# Side-chain swaps in an antibody against a Nocardioides CBS domain protein

The surface covered by this binder was a patchwork of loops, a short helix and a nearby strand, rich in proline and other nonpolar residues. It belonged to a CBS domain-containing protein from Nocardioides, and the binder was an antibody Fv. All structures and binding outcomes here were computed from models, not measured.

Target sequence: MNGCQTSSSRTARPVEDQAPAGPDPRVCDVMLRHPKVLDAQTTVDEARAALTNDHVHMVLLTEGSTLVGTLVRTDLPPPIQGSGQGSGPALMWSILRNRTVPSTMSAEAVQELLIERGLRRLAVVDRDGTLLGLMCLKRTRTGFCSDEDVASRAQSRAMSRQAAD

Starting Fv: VH: EVQLQQSGPDLVKPGASVKISCKTSGYTSTYYWIHWVKQSHGKSLEWIGGIFFGVAVKSYNQKFKDKATMTVDKSSSTGYMELRSLTSEDSAVYYCTRQQIGGAYNPDPDYWGQGTLVTVSS VL: DIQMTQTTSSLSASLGDRVTITCSASQGIRDFLNWYQQKPDGTVKLLIYYADELASGVPSRFSGSGSGTDYSLTISNLEPEDIATYYCQQTLYQPWTFGGGTKLEIK

Predicted structure:
């Protein structure tokens, strides 16, 4: 099939490709297709806990397939004991502006946006706000993480734990 | 032009309920919160709560969670707030205001409705 | 809840004056502080957000300043249309809370 599928993100093609992006890759060619999401009812405490993981730079809030918010660590208030704010909706603090890109945009242009905005993640949406994926800039800022990079990393952790036993 | 048009004033009896409307126009309402604010006569403003128009997620000030119910109707771009079990302490002007969910750094309530006077008479 | 205090409830000033209205929070609010103007007819308008950002369409004679717990709104050339009550609001922690207001009258 062609490189940029329509927005039916739940279907899919199997994630089989190690195939390198072409000479002018688009967002759809390099995005993570199965980003983890949290529900629109996610609390501030739950979102903060998710962002405590060093590998989680952006929380994606969804209702069904629709992206309704994003959060980075600095979007959330500091915890205040007894305030009750931690049980409130994280969506209240979430931001979509300058946090999304279309799937057809140049991957190089998105890399420049990420660097300019001081971000390592941008959500990929279609014109209706359907979440299609996540652009994940490597720490080196020299390219994007793939679904297979993420899966390989998880498998290596599991194997290391077994070996230590 | 962005507008939040509220329903007209209500005179109601103690123990009754009232439902205030906030019709939005001039922008895409599904990307915004609607917040409700109470102003008692000669007093400061109190935040009642907010409802995200797109998917109806709600957050209430605990003071008002047993008094107010917020809803939205996407097809008419209208937010609603119902106040129940009215007493004289509920007599106030009630405002709706919008807040964009997105933006570079937490956009804040920028446009307000004209206010709706609720008078609870004995 | 975070208490917002505007110690001056009423202020009189002459046209052309520089007026400063203050607001303090019971704890640090990290510049999540808005200023609103409420005209005598009840119309409410955002003037300043994030402590010092001028809202769209607001004249440059309005400015905000402060940090931590102590914030100020300044009007640098008082005009007749500035007769209003001015409220601060914190938006860092729910419930969002407002100051008691400062009524500005022109003498």
């Amino acid at each position: 099939m062609n490189g940029c599928q329509t927005s039916s993100s739940r279907t899919a093609r199997p994630v089989e490709d190690q195939a390198p992006a072409g000479p002018d890759p688009r967002v759809c060619d390099v995005m993570l297709r199965h980003p983890k999401v949290l529900d629109a009812q996610t609390t501030v405490d739950e979102a903060r806990a998710a962002l405590t993981n060093d590998h989680v730079h952006m929380v994606l809030l969804t209702e069904g397939s629709t992206l309704v918010g994003t959060l980075v660590r600095t979007d959330l208030p500091p915890p205040i004991q007894g305030s009750g704010q931690g049980s409130g909706p994280a969506l209240m603090w979430s931001i979509l502006r300058n946090r999304t890109v279309p799937s057809t945009m140049s991957a190089e242009a998105v890399q420049e946006l990420l660097i300019e905005r001081g971000l390592r993640r941008l959500a990929v949406v279609d014109r209706d706000g359907t979440l299609l994926g996540l652009m994940c800039l490597k720490r080196t800022r020299t390219g994007f993480c793939s679904d297979e990079d993420v899966a390989s990393r998880a498998q290596s952790r599991a194997m290391s734990r077994q070996a230590a036993d | 032009e962005v507008q939040l048009q509220q329903s007209g004033p209500d005179l109601v009896k103690p123990g009754a309920s009232v439902k205030i409307s906030c019709k939005t126009s001039g922008y895409t309402s599904t990307y915004y919160w609607i917040h409700w604010v109470k102003q008692s006569h000669g007093k400061s403003l109190e935040w009642i709560g907010g409802i995200f128009f797109g998917v109806a997620v709600k957050s209430y000030n605990q003071k008002f969670k047993d008094k107010a119910t917020m809803t939205v109707d996407k097809s008419s771009s209208t937010g609603y707030m119902e106040l129940r079990s009215l007493t004289s302490e509920d007599s106030a002007v009630y405002y709706c205001t919008r807040q964009q969910i997105g933006g570079a750094y937490n956009p804040d309530p920028d446009y307000w409705g004209q206010g709706t006077l609720v008078t609870v008479s004995s | 809840d975070i208490q917002m205090t505007q110690t001056t409830s009423s202020l009189s000033a002459s046209l052309g004056d520089r007026v400063t209205i203050t607001c303090s929070a019971s704890q640090g609010i990290r510049d999540f502080l808005n200023w609103y103007q409420q005209k005598p007819d009840g119309t409410v308008k955002l003037l300043i957000y994030y402590a010092d950002e001028l809202a769209s369409g607001v004249p440059s004679r309005f400015s905000g300043s402060g940090s931590g717990t102590d914030y100020s709104l300044t009007i640098s050339n008082l005009e007749p249309e500035d007769i209003a009550t001015y409220y601060c609001q914190q938006t860092l922690y729910q419930p969002w809370t407002f100051g008691g207001g400062t009524k500005l009258e022109i003498k």

Residues are numbered sequentially along each chain, not by an antibody scheme. At the start, the heavy-chain loops gathered around target Pro89, Leu91 and Met92, while the third light-chain loop, CDR-L3, lay against target Pro77, Pro78 and Ile80. Each round was built on and compared with the template, the best design up to that point.

## Round 1: Heavy-chain Lys58 to Leu and Ser59 to Pro, light-chain Tyr93 to Phe

In CDR-H2, heavy-chain Lys58 grazed target Pro89 and Ser59 rested against it. Light-chain Tyr93, in CDR-L3, lay on target Pro77, Pro78 and Ile80. With all three swaps, the binder's predicted hold on the target was weaker.

No reliable pose emerged. Proline may have strained the backbone, or the lost charge or hydroxyls may have mattered, but the swaps could not be judged separately.

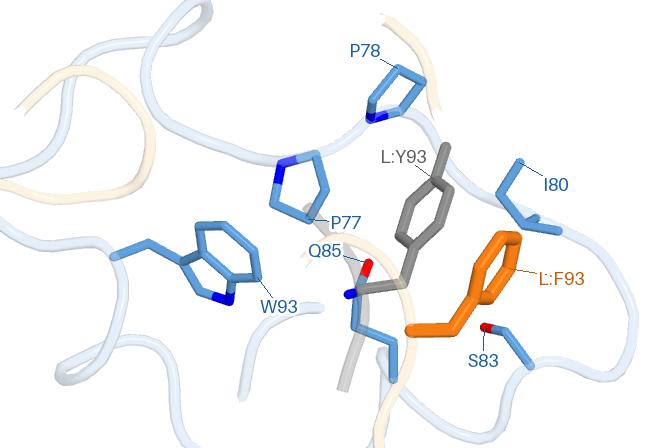
Light-chain Tyr93 to Phe near target Pro77, Pro78 and Ile80, with the old side chain gray, the new one orange and target residues blue. Dashes in these pictures mark polar contacts in a single prediction; the text follows the consensus of the predictions, so the two can differ.

## Round 2: Light-chain Tyr93 to Arg

Light-chain Tyr93, with its ring against target Pro77, Pro78 and Ile80, was now swapped alone. When arginine was modeled there, the complex was greatly destabilized.

Again the pose was uncertain. Aromatic rings stack well on prolines, and a flexible, charged chain was probably a poor substitute on this nonpolar patch.

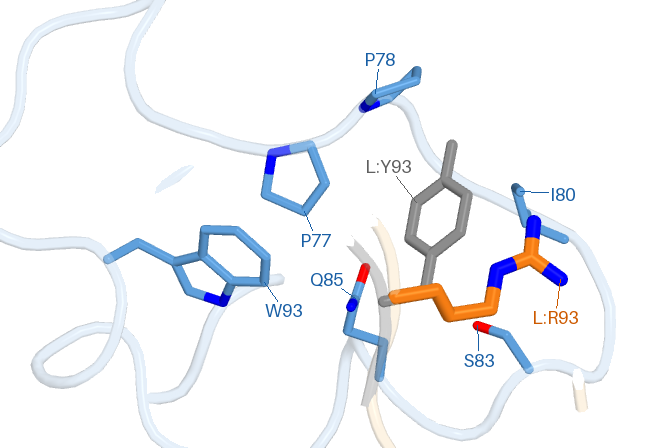
Light-chain Tyr93 to Arg, laid onto the earlier pose, near target Pro77, Pro78 and Ile80.

## Round 3: Heavy-chain Gly102 to Glu

Heavy-chain Gly102, in CDR-H3, only skimmed the target loop from Ser94 to Arg97. For the glutamate variant, the predicted strength of binding grew.

Glu102 packed against target Ile95. Heavy-chain Tyr31 also gained contact with target Thr66 and Val68, and light-chain Tyr49 with target Arg97. A side chain probably added contact surface and steadied a loop that glycine had left flexible. This variant became the template.

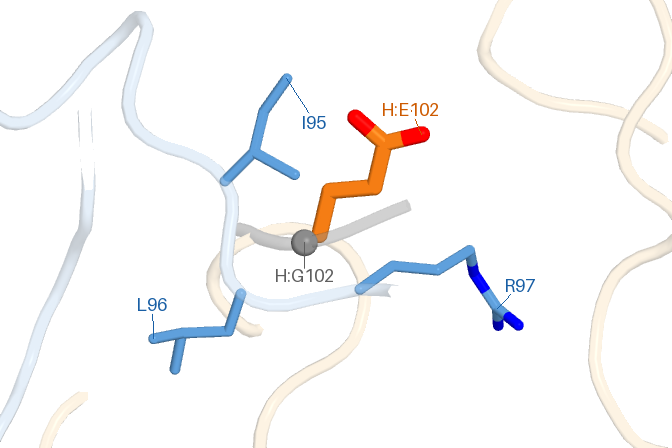
Heavy-chain Gly102 to Glu beside target Ile95, Leu96 and Arg97.

## Round 4: Light-chain Tyr93 to Thr

In the new template, light-chain Tyr93 still covered target Pro77, Pro78 and Ile80. All told, the threonine variant was predicted to bind more weakly.

Thr93 left that patch and only brushed target Gln85. Threonine has a hydroxyl but little reach, so together with the arginine result this suggested that the broad ring was what suited the site.

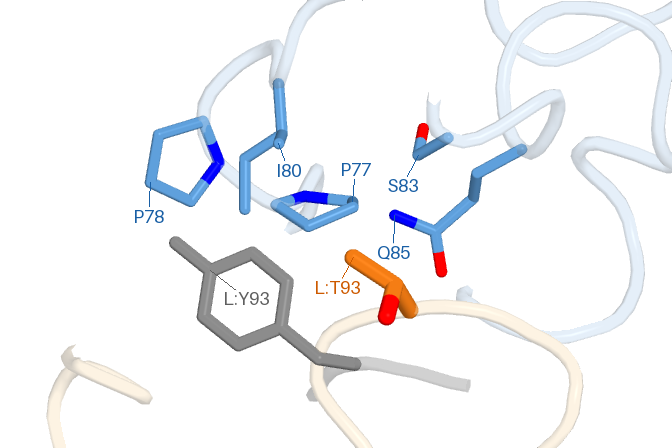
Light-chain Tyr93 to Thr near target Pro77, Pro78, Ile80 and Gln85.

## Round 5: Heavy-chain Tyr105 to Trp

Heavy-chain Tyr105, in CDR-H3, had no consistent contact with the target. In the tryptophan variant, the predicted hold was essentially unchanged.

The larger ring just reached target Arg97, probably too glancingly to matter. The template kept tyrosine.

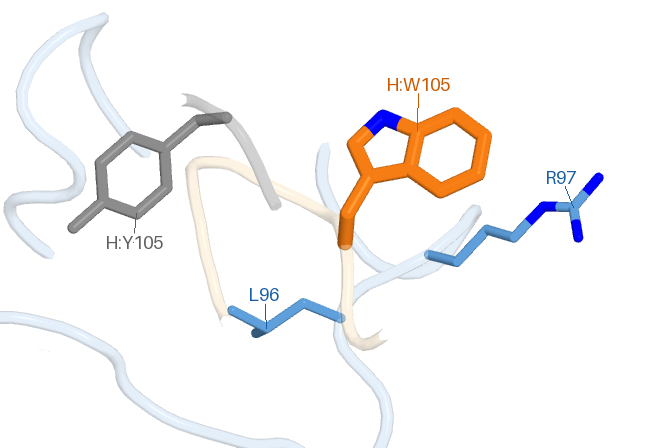
Heavy-chain Tyr105 to Trp near target Leu96 and Arg97, with the old binder laid onto the new pose.

## Round 6: Heavy-chain Phe52 to Tyr

Heavy-chain Phe52, in CDR-H2, sat against target Val68 and Leu91. When tyrosine was modeled in its place, the complex was destabilized.

Tyr52 kept Leu91 but traded packing on Val68 for a hydrogen bond to its backbone. The binder shifted, gaining some contacts while light-chain Tyr49 lost target Arg97. A hydroxyl must shed water to enter a nonpolar site, and the new bond perhaps did not repay that cost.

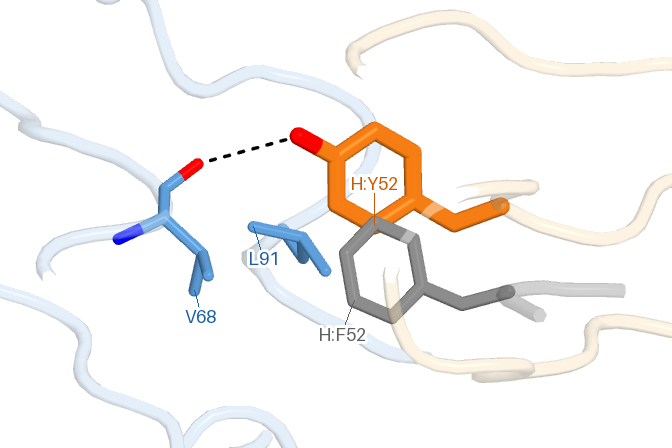
Heavy-chain Phe52 to Tyr beside target Val68 and Leu91.

## Round 7: Light-chain Gln94 to Leu

Light-chain Gln94, in CDR-L3, touched target Trp93 and used its backbone to hydrogen-bond with target Gln85. For the leucine variant, the computed strength of binding increased.

Leu94 preserved both interactions and also packed on target Met92. Because the hydrogen bond came from the backbone, the side chain could change without sacrificing it, and a hydrocarbon likely suited methionine and tryptophan better than an amide had. Leu94 joined Glu102 in the template.

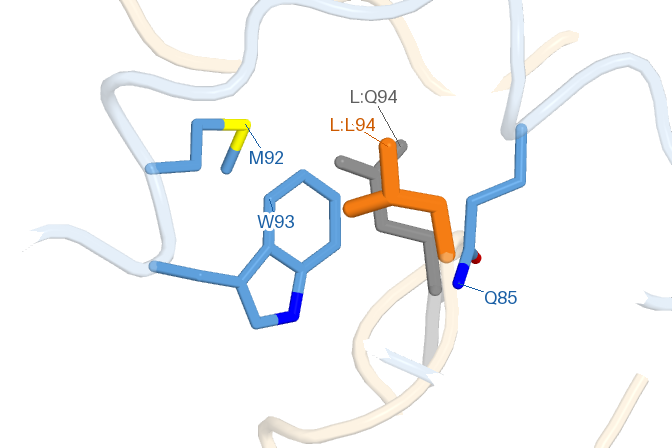
Light-chain Gln94 to Leu among target Gln85, Met92 and Trp93.

## Round 8: Light-chain Trp96 to Phe

Light-chain Trp96, in CDR-L3, leaned on target Met92. Overall, the phenylalanine variant was predicted to bind about the same.

Phe96 still met Met92, which gained heavy-chain His35 as a neighbor and lost heavy-chain Trp47. Either aromatic ring seemed adequate against the methionine, and the swap was not retained.

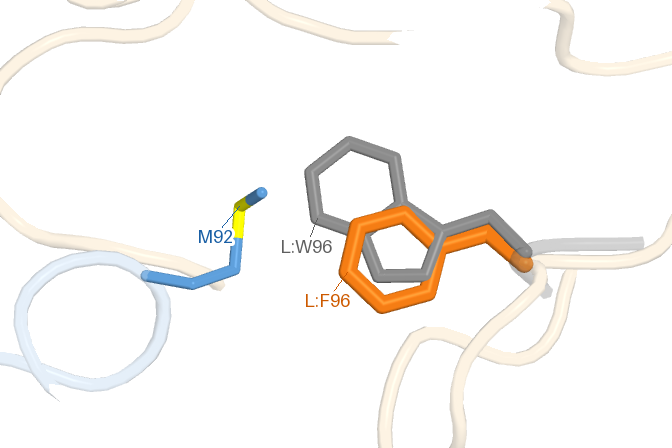
Light-chain Trp96 to Phe against target Met92.

## Round 9: Light-chain Arg30 to Phe, Tyr50 to Phe and Leu94 to Lys

Light-chain Arg30, in CDR-L1, hydrogen-bonded to the backbone of target Thr74 and Leu76, and Tyr50, in CDR-L2, grazed target Ile95. Leu94 packed on target Met92 and Trp93 while its backbone bonded to Gln85. In the triple variant, the predicted hold was far weaker.

The model gave no dependable pose. Phenylalanine cannot make arginine's side-chain hydrogen bonds, and lysine brought a charge to a nonpolar site. Either could have contributed, but no swap was tested alone.

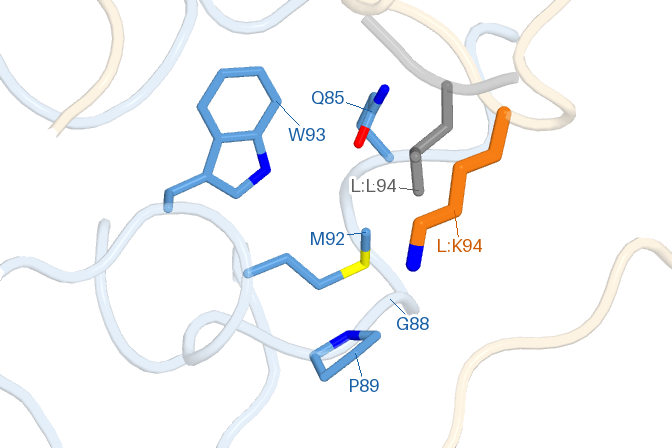
Light-chain Leu94 to Lys near target Gln85, Met92 and Trp93.

## Round 10: Heavy-chain Gly103 to Asn

Heavy-chain Gly103, in CDR-H3, lay at the fringe of target Leu96 and Arg97. When asparagine was modeled, the complex was largely unaffected.

Asn103 lightly touched target Thr100, while heavy-chain Ala104 reached target Thr100 and Val101, and heavy-chain Tyr105 reached target Val125. Why these additions brought no gain was unclear. The template kept glycine.

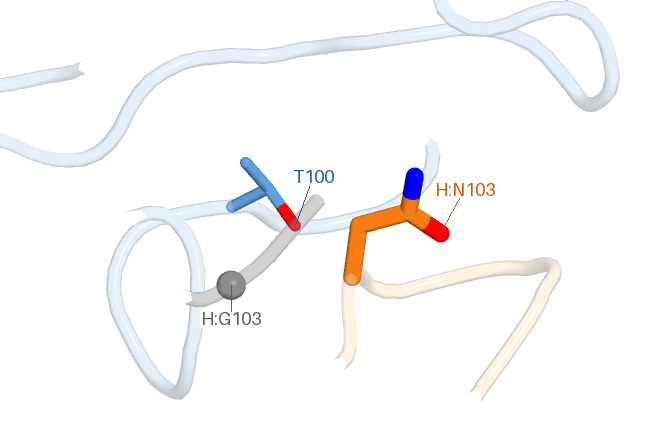
Heavy-chain Gly103 to Asn near target Thr100, with the old binder laid onto the new pose.

## Round 11: Heavy-chain Trp33 to Leu

Heavy-chain Trp33, in CDR-H1, spanned target Leu91 and Met92 on the short helix. For the leucine variant, the predicted strength of binding shrank.

Leu33 made no lasting contact, and a new hydrogen bond from the heavy-chain Ala56 backbone to target Gln41 did not compensate. Being nonpolar was apparently not enough here, as leucine lacked the indole's reach and flat face.

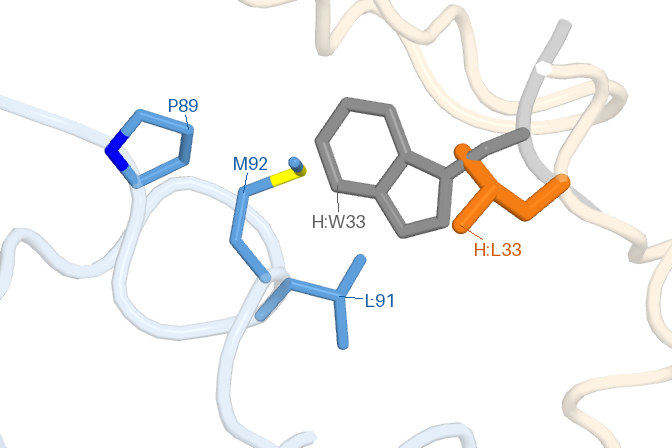
Heavy-chain Trp33 to Leu near target Pro89, Leu91 and Met92.

## Round 12: Heavy-chain Ala104 to Pro and Asp108 to Tyr, light-chain Trp96 to Phe

Heavy-chain Ala104 and Asp108, both in CDR-H3, had no steady partners on the target, while light-chain Trp96 touched target Met92. All told, this variant was predicted to bind much more strongly.

Pro104 packed on target Ile95, Phe96 stayed on Met92, and Tyr108 made no regular contact. The pose shifted: heavy-chain Trp33 added packing on target Pro89 and a hydrogen bond to the Leu91 backbone, and heavy-chain Tyr31 exchanged target Val68 for Leu96.

Proline restricts a backbone and may have set CDR-H3 in a favorable shape. Phe96 alone had been neutral in round 8, which pointed toward the heavy-chain swaps or the combination, but no single swap could be credited. All three entered the template.

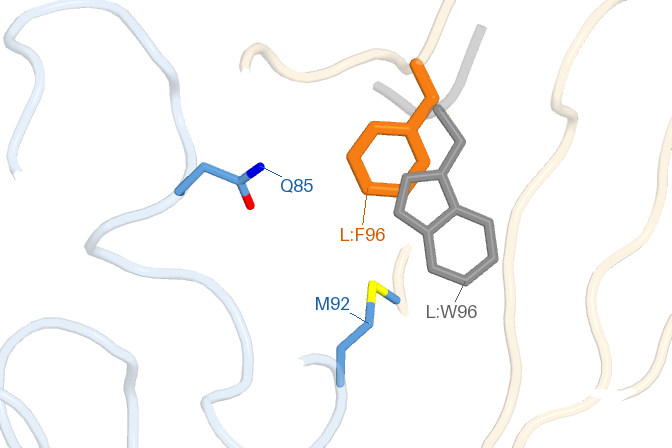
Light-chain Trp96 to Phe near target Gln85 and Met92.

## Round 13: Heavy-chain Tyr31 to Asn

Heavy-chain Tyr31, in CDR-H1, now packed on target Thr66 and Leu96 and hydrogen-bonded to the backbone of target Asp128. In the asparagine variant, the modeled hold was weaker.

Asn31 only skimmed target Leu67 and Val68. Backbone bonds from heavy-chain Trp33 to target Leu91 and from heavy-chain Ile101 to target Arg97 also vanished. Asparagine was probably too short to bridge the same residues.

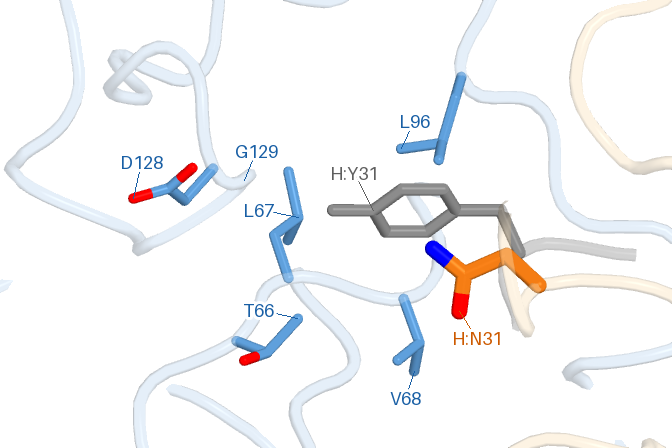
Heavy-chain Tyr31 to Asn near target Thr66, Val68, Leu96 and Asp128.

## Round 14: Heavy-chain Tyr31 to Trp

The same tyrosine, linking target Thr66, Leu96 and Asp128, was swapped for a larger aromatic. With tryptophan modeled there, the complex was destabilized.

Trp31 packed on target Thr66 and Val68 but missed Leu96 and Asp128, and the same neighboring hydrogen bonds disappeared. Since both a smaller and a larger residue fell short, the site seemed to favor tyrosine's particular shape and terminal hydroxyl.

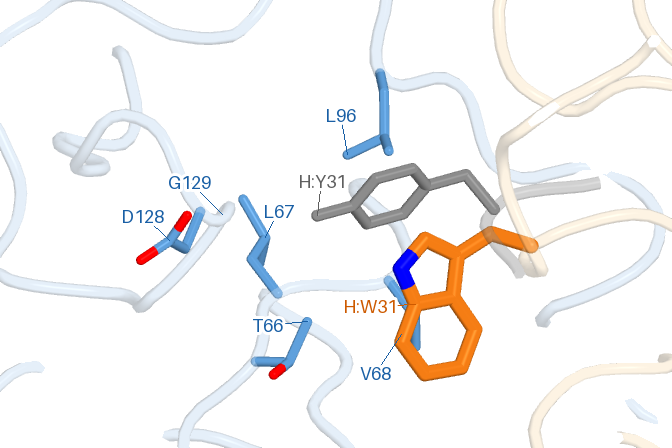
Heavy-chain Tyr31 to Trp near target Thr66, Val68, Leu96 and Asp128.

## Round 15: Heavy-chain Ile101 to Trp

Heavy-chain Ile101, in CDR-H3, packed on target Leu96 and Arg97 and paired with both through backbone hydrogen bonds. For the tryptophan variant, the predicted strength of binding fell.

Trp101 touched target Val68 and Leu96, but the pairing was gone, and heavy-chain Tyr31 lost Leu96. The bulky ring likely kept the two backbones from lining up.

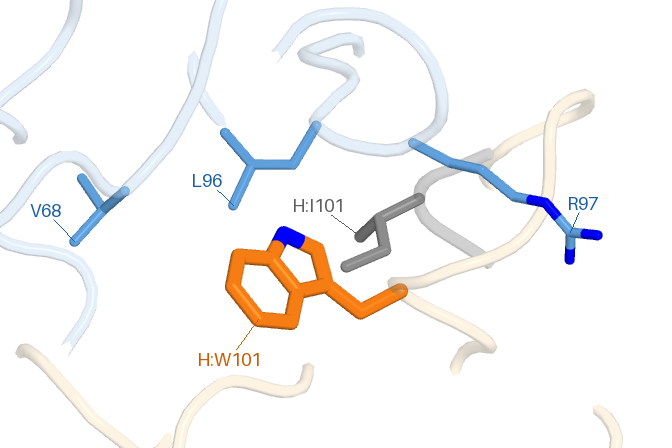
Heavy-chain Ile101 to Trp among target Val68, Leu96 and Arg97.

## Round 16: Heavy-chain Tyr31 to Asn, Glu102 to Gly and Asn106 to Gly

Heavy-chain Tyr31 contacted target Thr66, Leu96 and Asp128. In CDR-H3, Glu102 lay along target Arg97 with its backbone bonded to Asn98, and Asn106 packed on target Trp93 and bonded to the Ser94 backbone. Taken together, the swaps gave a variant predicted to bind more weakly.

The pose moved. Asn31 grazed target Leu96, Gly102 paired with the Ser94 backbone, and Gly106 lost touch. The glycines may have loosened the loop, but Asn31 had been unfavorable alone, so their share was unknown.

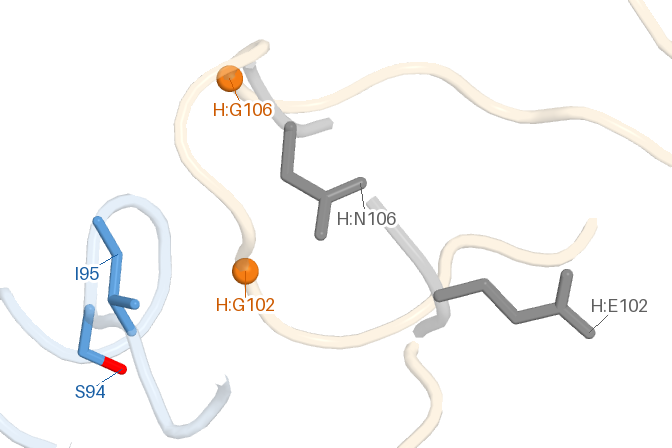
Heavy-chain Glu102 to Gly and Asn106 to Gly near target Ser94 and Ile95, with the old binder laid onto the new pose.

## Round 17: Heavy-chain Glu102 to Leu

Heavy-chain Glu102, set against target Arg97 and bonded through its backbone to Asn98, was swapped alone. In the leucine variant, the predicted hold was weaker.

Leu102 packed on target Leu96 instead, while heavy-chain Ile101 lost its bond to Arg97 and Pro104 lost target Ile95. Glutamate had now outdone both glycine and leucine. Its unbranched, acidic side chain may have suited the neighborhood of Arg97, although no salt bridge was seen.

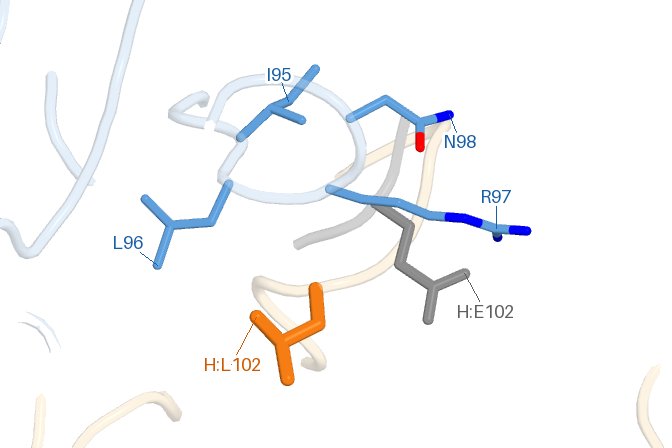
Heavy-chain Glu102 to Leu beside target Ile95, Leu96, Arg97 and Asn98.

## The final design

The best design was the round 12 template, carrying heavy-chain Glu102, Pro104 and Tyr108 and light-chain Leu94 and Phe96. It was predicted to bind far more strongly than the starting Fv, with a confidently modeled interface.

Final Fv: VH: EVQLQQSGPDLVKPGASVKISCKTSGYTSTYYWIHWVKQSHGKSLEWIGGIFFGVAVKSYNQKFKDKATMTVDKSSSTGYMELRSLTSEDSAVYYCTRQQIEGPYNPYPDYWGQGTLVTVSS VL: DIQMTQTTSSLSASLGDRVTITCSASQGIRDFLNWYQQKPDGTVKLLIYYADELASGVPSRFSGSGSGTDYSLTISNLEPEDIATYYCQQTLYLPFTFGGGTKLEIK

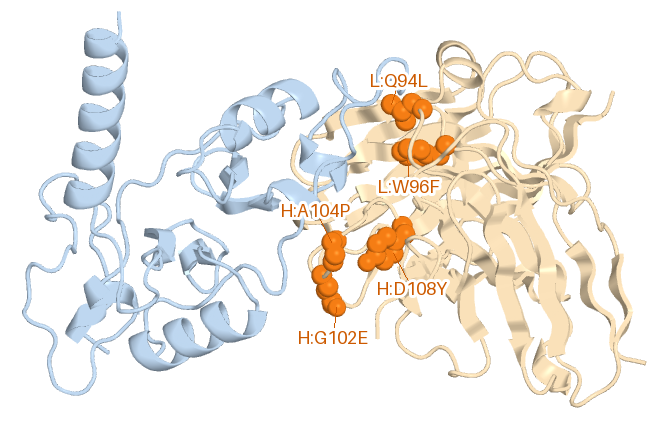
The final complex, with the target pale blue, the binder pale orange and side chains that differ from the start as orange spheres.

## What this target wanted from a binder

Around target Leu91 and Met92, the predictions favored aromatic cover: tryptophan at heavy-chain 33, phenylalanine at heavy-chain 52, and either at light-chain 96. They also favored tyrosine at heavy-chain 31, reaching target Thr66, Leu96 and Asp128. In CDR-L3 they preferred Tyr93, which ended against target Ile80, Gly82 and Ser83, and Leu94, which ended against Gly84 and Gln85.

Along target Ile95 to Asn98, the models favored a CDR-H3 that paired backbone to backbone, with compact Ile101 and acidic Glu102. Pro104 and Tyr108 were supported only as part of a combination, while heavy-chain 103 and 105 tolerated the swaps tried.

The predictions argued against replacing contacting rings with small or charged side chains, putting a hydroxyl on heavy-chain 52, and enlarging heavy-chain 31 or 101. Added bulk and nonpolar character were not enough in themselves: the favored side chains fitted their patch while leaving the surrounding backbone hydrogen bonds in place.